# A nanobody against a sigma-70 region 4 domain

The starting design, a 118-residue nanobody, had no reliably modelled position on its target, an RNA polymerase sigma factor 70 region 4 type 2 domain-containing protein from Actinomycetota. All structures and binding outcomes here were computed, not measured.

Target: MGPLDRVVHDEEQALVRAAFDRLADEDRELLELRVVFGLDAQNVGEMLGKQAGAVRTAQSRALGRLRSNLQEVGG

Starting design: QVQLVESGGGLVQAGGSLRLSCAASGSTISDSIIGWYRQAPGKQRDFLAVILPGGRTDYADSVKGRFTISRDNAKNTAYLQMNSLKVEDTAVYYCAAWNFRRGGRLYWGQGTQVTVSS

Modelled complex:
Amino acid sequence: MGPLDRVVHDEEQALVRAAFDRLADEDRELLELRVVFGLDAQNVGEMLGKQAGAVRTAQSRALGRLRSNLQEVGG
Amino acid sequence: QVQLVESGGGLVQAGGSLRLSCAASGSTISDSIIGWYRQAPGKQRDFLAVILPGGRTDYADSVKGRFTISRDNAKNTAYLQMNSLKVEDTAVYYCAAWNFRRGGRLYWGQGTQVTVSS
């Protein structure tokens, strides 16, 4: 599954945007850097003060929280 | 409609400097994440630098210390200052912008060629 569903630009998904808006700033920033900008875990780690392994773990957790938010906003 | 236009590329001798510009129209960039990338023929597009809305930056190891990303919100333009250029820096350079609150779409420029001669 492509993170944030990279095809979102082809259609409006207000629910995804709302779920993304509910993320804590750290989760949102991490997903933007890793998924949208495609930075590798080491680069993101340098920006965020984490080792690459911790970035990958944090990304997995941030995606889990995004999925939970999608279920909530979708009702 | 958001549009990004890169400029400032060209031919430069090794050891020289160039400043690339990424002028945005159709939206402000003050609350956007801006990145610079490059692509040499036959290669994948490589990350170079990123600047967050709050001003934090990061760089690929290959350009750290030589390249500087910056932003001038009054001119709605981002920059990549490239110093100590090497032949291996030859590529097409692209800027990209993202703001999830403005549609959550990643916008790319058309690219500007940088050629470094020995």

Residues are numbered sequentially along each chain, not by an antibody scheme. Mutations always refer to the binder.

## 1. I33T/D58T

Ile33 in CDR1 and Asp58 in CDR2 had no dependable contacts. The I33T/D58T variant was predicted to bind better and became the running best. Thr33 hydrogen-bonded to target Glu32 and lay against target Phe37, while Thr58 met target Met47. Small, uncharged side chains may have suited this partly acidic, partly greasy surface.

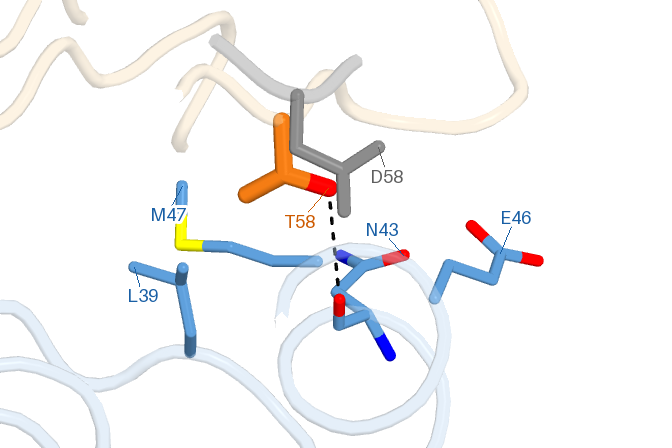
D58T near target Asn43, Glu46 and Met47, with the old side chain gray, the new one orange and the target blue. These views use one predicted model apiece and draw its polar contacts as dashes; the text goes by what most predictions agree on, which may be fewer bonds.

## 2. V50H/T58I

In CDR2, Val50 touched target Leu33 and Phe37, and Thr58 touched Met47. Against the running best, V50H/T58I likely lost on binding. Both replacements kept those partners, and binder Phe47 reached Met47. However, binder Tyr37 lost its hydrogen bond to the target's Phe37 backbone, and binder Leu52 left Leu33 and Met47. The added bulk perhaps displaced these neighbours.

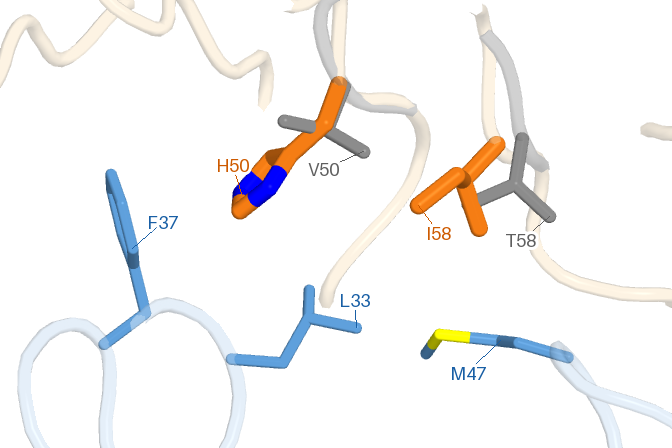
V50H/T58I near target Leu33, Phe37 and Met47, with the old binder laid onto the new pose.

## 3. R56D/F100I

Arg56 in CDR2 formed a salt bridge with target Glu29, and Phe100 in CDR3 rested on target Phe20. R56D/F100I weakened predicted binding. Ile100 touched target Arg17 and Phe20, but Asp56 only grazed Met47. Losing the ion pair, the aromatic ring or both could explain the decline.

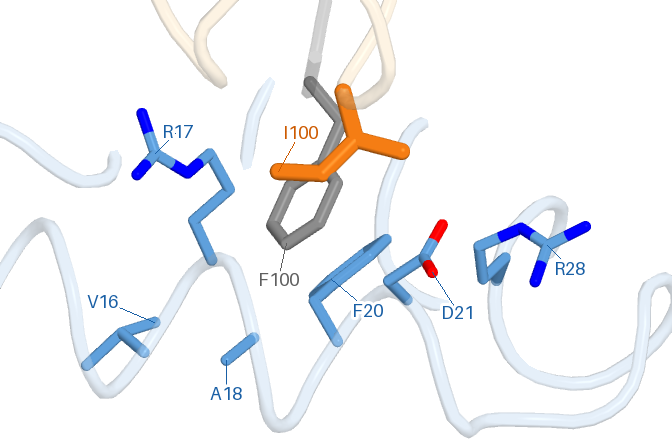
F100I near target Arg17 and Phe20.

## 4. I34P/L52Y

Ile34 in CDR1 brushed target Phe37, while Leu52 in CDR2 lay against target Leu33 and Met47. I34P/L52Y seemed to diminish modelled affinity sharply. No reliable pose remained. Proline may have distorted the binder's strand, or tyrosine may have been too large for leucine's place.

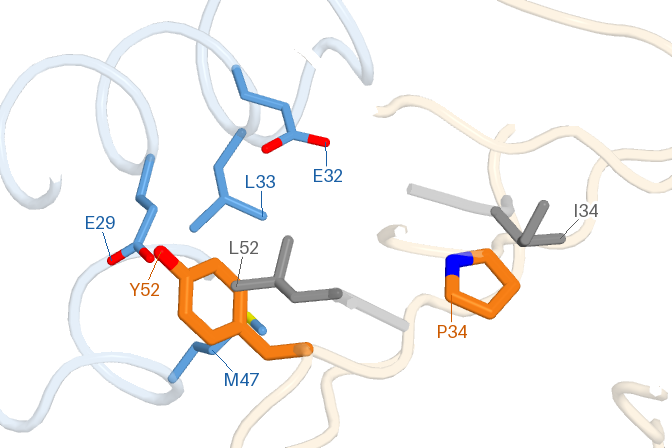
L52Y and I34P, with target Glu29, Glu32, Leu33 and Met47.

## 5. G54S/F100Y

Gly54 in CDR2 had no lasting contact, and Phe100 still rested on target Phe20. With G54S/F100Y, the computed outcome was an improvement, making this the running best. Tyr100 touched target Arg17, Phe20, Asp21 and Arg28 and hydrogen-bonded to Asp21, while binder Arg101 reached Arg17. Ser54 stayed unengaged. Although not tested alone, tyrosine plausibly helped by offering a ring to the nonpolar patch and a hydroxyl to its charged rim.

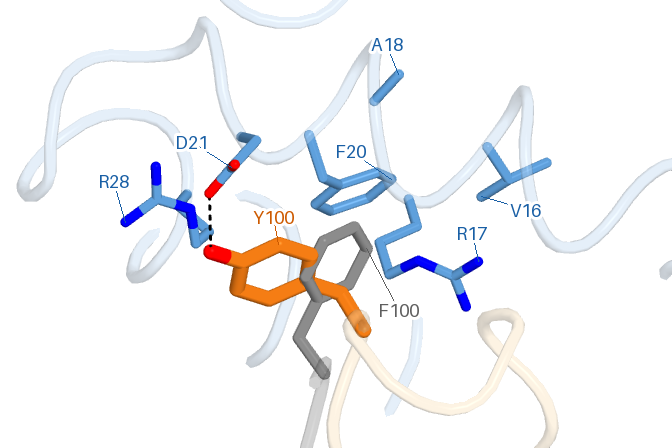
F100Y among target Arg17, Phe20, Asp21 and Arg28.

## 6. Y59R/R101K

Tyr59 in CDR2 hydrogen-bonded through its backbone to target Asn43, and Arg101 in CDR3 leaned on target Arg17. The Y59R/R101K variant was predicted to bind about equally well and was not kept. Arg59 preserved the bond, which presumably needed no particular side chain. Lys101 skimmed Arg17 and Asp21, and binder Lys64 lost its salt bridge with target Glu46 at no evident net cost.

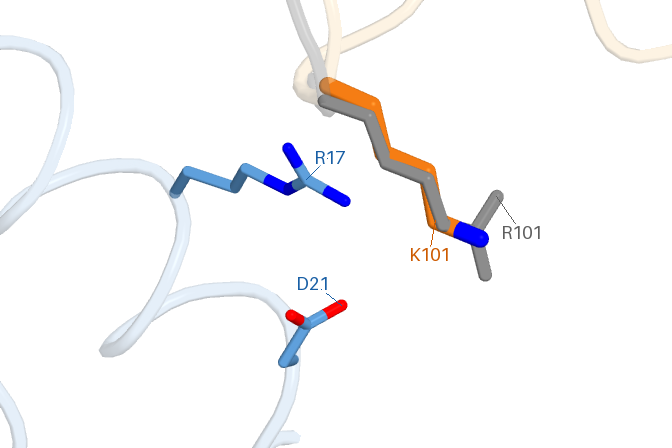
R101K near target Arg17 and Asp21.

## 7. T33D/T58S

Thr33 hydrogen-bonded to target Glu32 and touched Phe37; Thr58 met Met47 and, in this model, hydrogen-bonded to Asn43. Against the running best, T33D/T58S likely lost on binding. Asp33 kept Phe37 but set a negative charge beside Glu32, probably causing repulsion. Ser58 kept Met47 without the Asn43 bond, and binder Val50 left target Leu33.

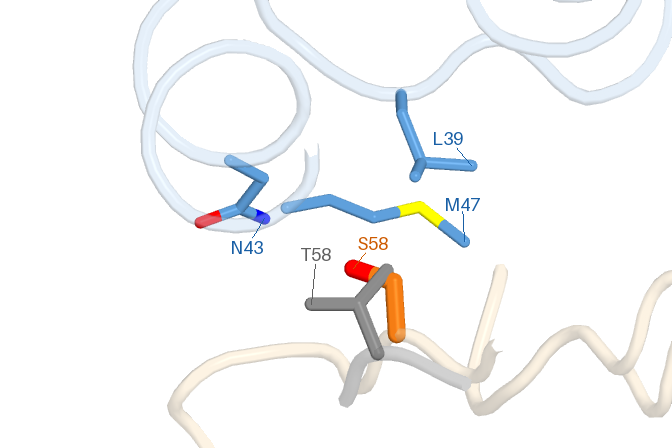
T58S near target Leu39, Asn43 and Met47.

## 8. G35D/R105K

Gly35 in CDR1 grazed target Phe37, and Arg105 in CDR3 had no regular partner. G35D/R105K weakened predicted binding. Asp35 pressed on Phe37, binder Val50 lost that contact, and Arg101 left target Arg17. Lys105 remained free. A carboxylate was probably a poor replacement for valine against an aromatic ring.

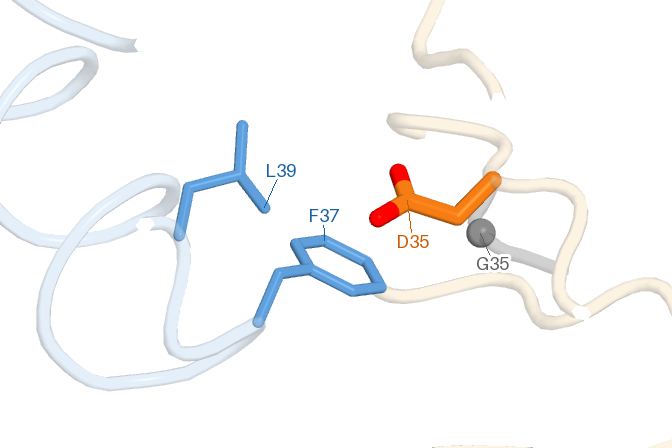
G35D near target Phe37 and Leu39.

## 9. Y100Q/R105Y

Tyr100 spanned target Arg17, Phe20, Asp21 and Arg28, whereas Arg105 was unengaged. Y100Q/R105Y seemed to diminish modelled affinity greatly. Gln100 retained only Phe20, Tyr105 found no partner, and binder Arg101 left Arg17. Flexible glutamine apparently could not reproduce tyrosine's broad packing and its bond to Asp21.

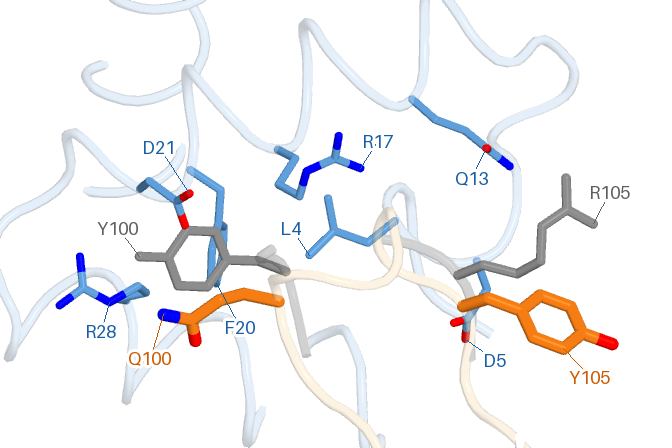
Y100Q/R105Y, with target Gln13, Arg17, Phe20, Asp21 and Arg28.

## 10. T33D/Y100W

Thr33 and Tyr100 hydrogen-bonded to target Glu32 and Asp21, respectively. With T33D/Y100W, the computed outcome was a steep decline. Asp33 again faced Glu32. Trp100 covered Phe20, Asp21 and Arg28 without the hydrogen bond, and neither it nor binder Arg101 touched Arg17. The fall exceeded that of T33D/T58S, suggesting that a larger ring was no substitute for tyrosine.

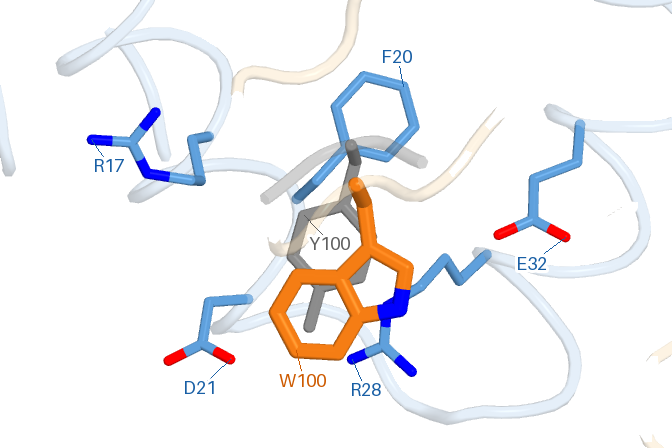
Y100W among target Arg17, Phe20, Asp21 and Arg28.

## 11. T33V/L106K

Thr33 engaged target Glu32 and Phe37, while Leu106 in CDR3 covered target Val36 and Phe37. The T33V/L106K variant was expected to bind about as well and was set aside. Val33 kept both contacts without the hydrogen bond. Lys106 preserved leucine's packing and bonded to the Val36 backbone. Binder Arg105 bonded to target His9, while Arg101 neared the like-charged Arg17. Gains and losses may have cancelled.

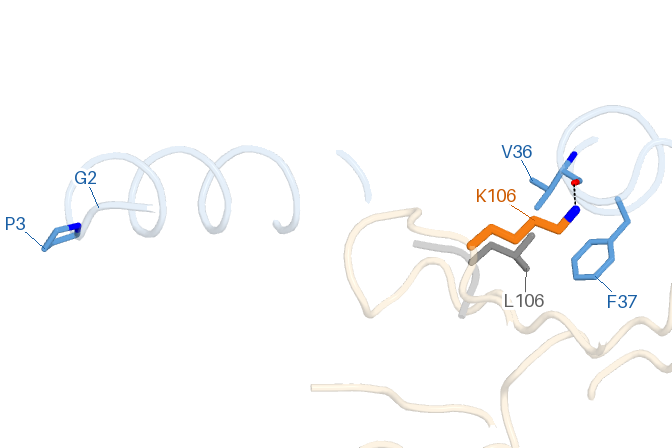
L106K beside target Val36 and Phe37.

## 12. T57I/R101H

Thr57 in CDR2 skimmed target Met47, and Arg101 leaned on target Arg17. Against the running best, T57I/R101H likely lost on binding. Ile57 remained marginal, His101 made no stable contact, and binder Tyr100 lost both Arg17 and its hydrogen bond to Asp21. The cost may therefore have been indirect, through an unsettled tyrosine.

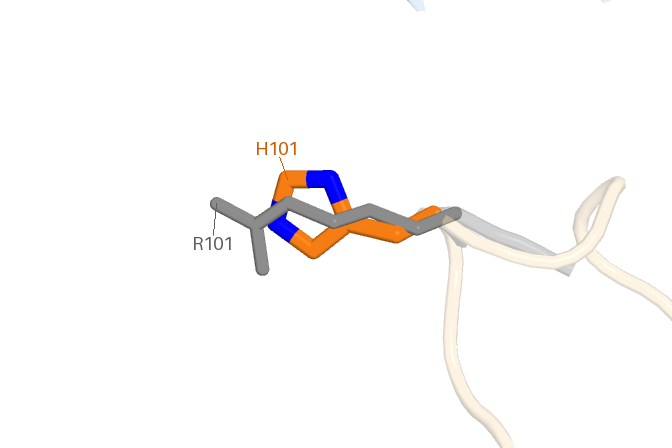
R101H, with the old binder laid onto the new pose and no target residue close enough to draw.

## 13. W98F/G104L

In CDR3, Trp98 touched target Phe20, Glu32, Val36 and Phe37, while Gly104 had no partner. W98F/G104L improved predicted binding and became the running best. Phe98 kept all but Phe20, Leu104 reached target Val16, and binder Arg101 left Arg17. The added hydrophobic contact, a better-fitting ring or both may have been responsible.

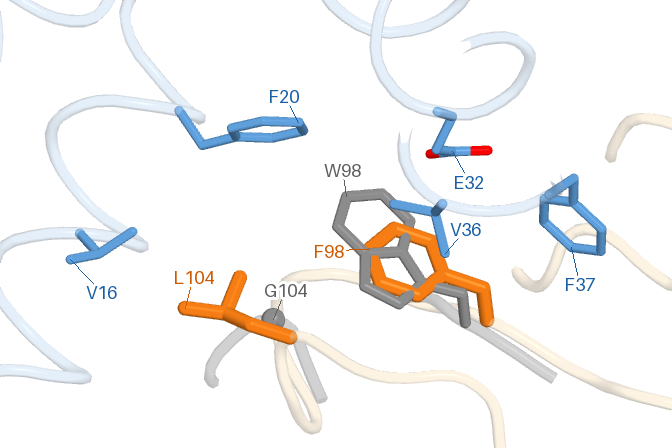
W98F/G104L with target Val16, Phe20, Glu32, Val36 and Phe37.

## 14. I34L/R102I

Ile34 brushed target Phe37, and Arg102 in CDR3 made no lasting contact. I34L/R102I seemed to leave modelled affinity intact and was not adopted. Leu34 grazed Phe37 and Ile102 grazed target Arg17, probably too lightly to matter.

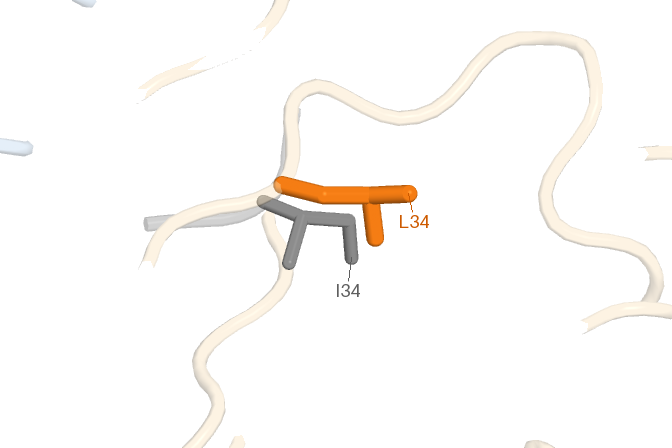
I34L, with no target residue close enough to draw.

## 15. P53S/R102I

Neither Pro53 in CDR2 nor Arg102 engaged the target consistently. With P53S/R102I, the computed outcome was essentially unchanged, and the running best stood. Both replacements stayed free. Binder Arg56 and Thr58 bonded to the target backbone at Met47 and Asn43, respectively, and Leu104 reached Gln13. The contacts did not explain why these additions brought no gain.

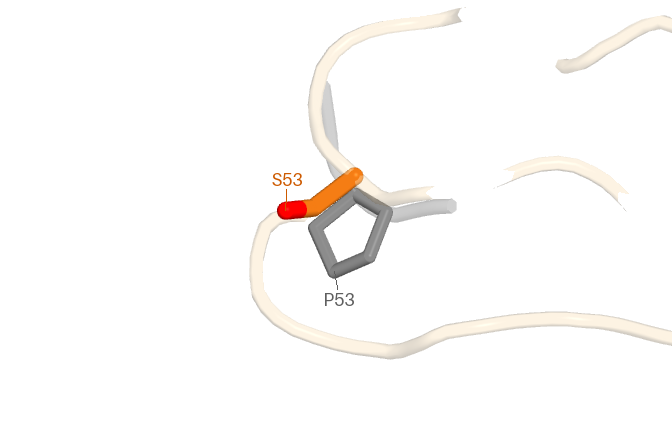
P53S, with no target residue within drawing range.

## 16. G35M/Y100V

Gly35 grazed target Phe37; Tyr100 touched Phe20 and Arg28 and hydrogen-bonded to Asp21. The G35M/Y100V variant was predicted to bind far less well. Val100 reached only Arg17 and Phe20. Met35 pressed on Phe37, which binder Tyr37 and Val50 both released, and new contacts with target Leu39 and Met1 did not compensate. As with aspartate, a side chain at 35 probably crowded the site, here compounding the loss of tyrosine.

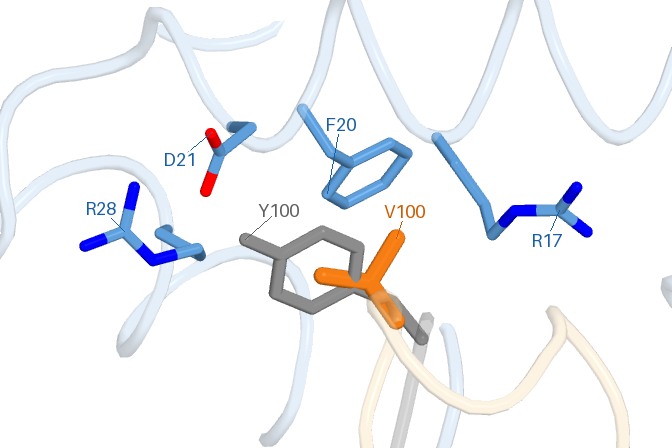
Y100V near target Arg17, Phe20, Asp21 and Arg28.

## 17. I34L/P53S

Ile34 skimmed target Phe37, and Pro53 had no partner. Against the running best, I34L/P53S likely tied on binding and was dropped. Leu34 and Ser53 were equally peripheral, which may explain the tolerance, although binder Thr58, Arg101 and Leu104 gained contacts with target Asn43, Arg17 and Phe20, respectively.

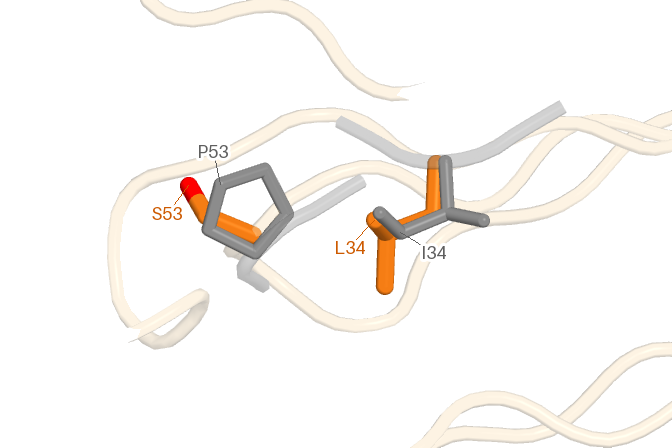
I34L/P53S, with no target residue near enough to show.

## 18. Y59F/L104F

Tyr59's backbone bonded to target Asn43, and Leu104 touched target Val16. Y59F/L104F had no clear effect on predicted binding and was not retained. Phe59 kept the backbone bond, and Phe104 spread across Val16, Arg17 and Phe20. Leucine may already have supplied the useful packing.

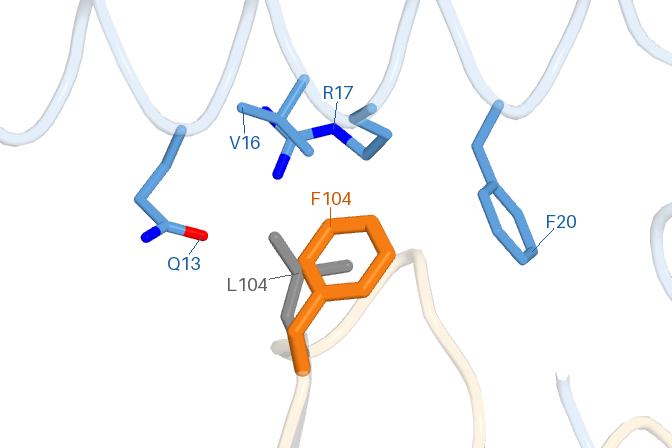
L104F beside target Val16, Arg17 and Phe20.

## What the predictions favor

The best design, variant 13, carried I33T/G54S/D58T/W98F/F100Y/G104L. It had a confidently modelled interface and was predicted to bind far better than the start.

Final design: QVQLVESGGGLVQAGGSLRLSCAASGSTISDSTIGWYRQAPGKQRDFLAVILPSGRTTYADSVKGRFTISRDNAKNTAYLQMNSLKVEDTAVYYCAAFNYRRGLRLYWGQGTQVTVSS

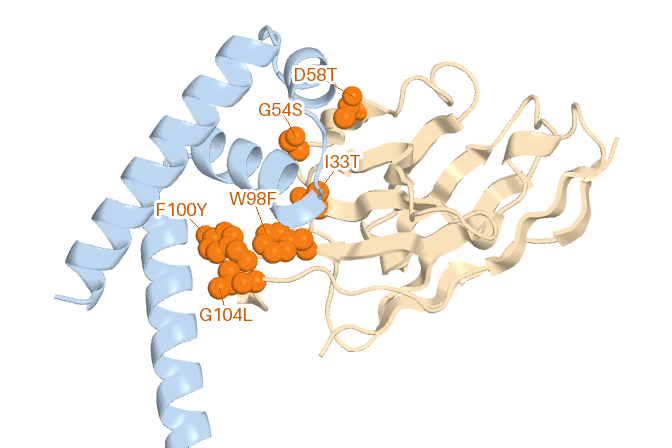
The final complex, with the target pale blue, the binder pale orange and side chains differing from the start as orange spheres.

The predictions favor covering target Val36 and Phe37 with binder Phe98 and Leu106, while Val50 and framework Tyr37 also enclose Phe37. Position 100 appears to want tyrosine, which both packs against target Phe20 and bonds to Asp21. Leucine or phenylalanine at 104 covers target Val16, and compact Leu52 and Thr58 suit target Met47.

The target's acidic residues call for a small, neutral side chain at binder position 33, beside Glu32, and for positive partners: Arg56 for Glu29 and Arg101 for Asp21. Binder positions 53, 59 and 102 tolerated the changes tried.

Because mutations came in pairs, individual blame remains an inference. Still, the predictions argue against aspartate at binder positions 33 or 56, replacing Gly35 or Tyr100, histidine at 50 or 101, and combining proline at 34 with tyrosine at 52.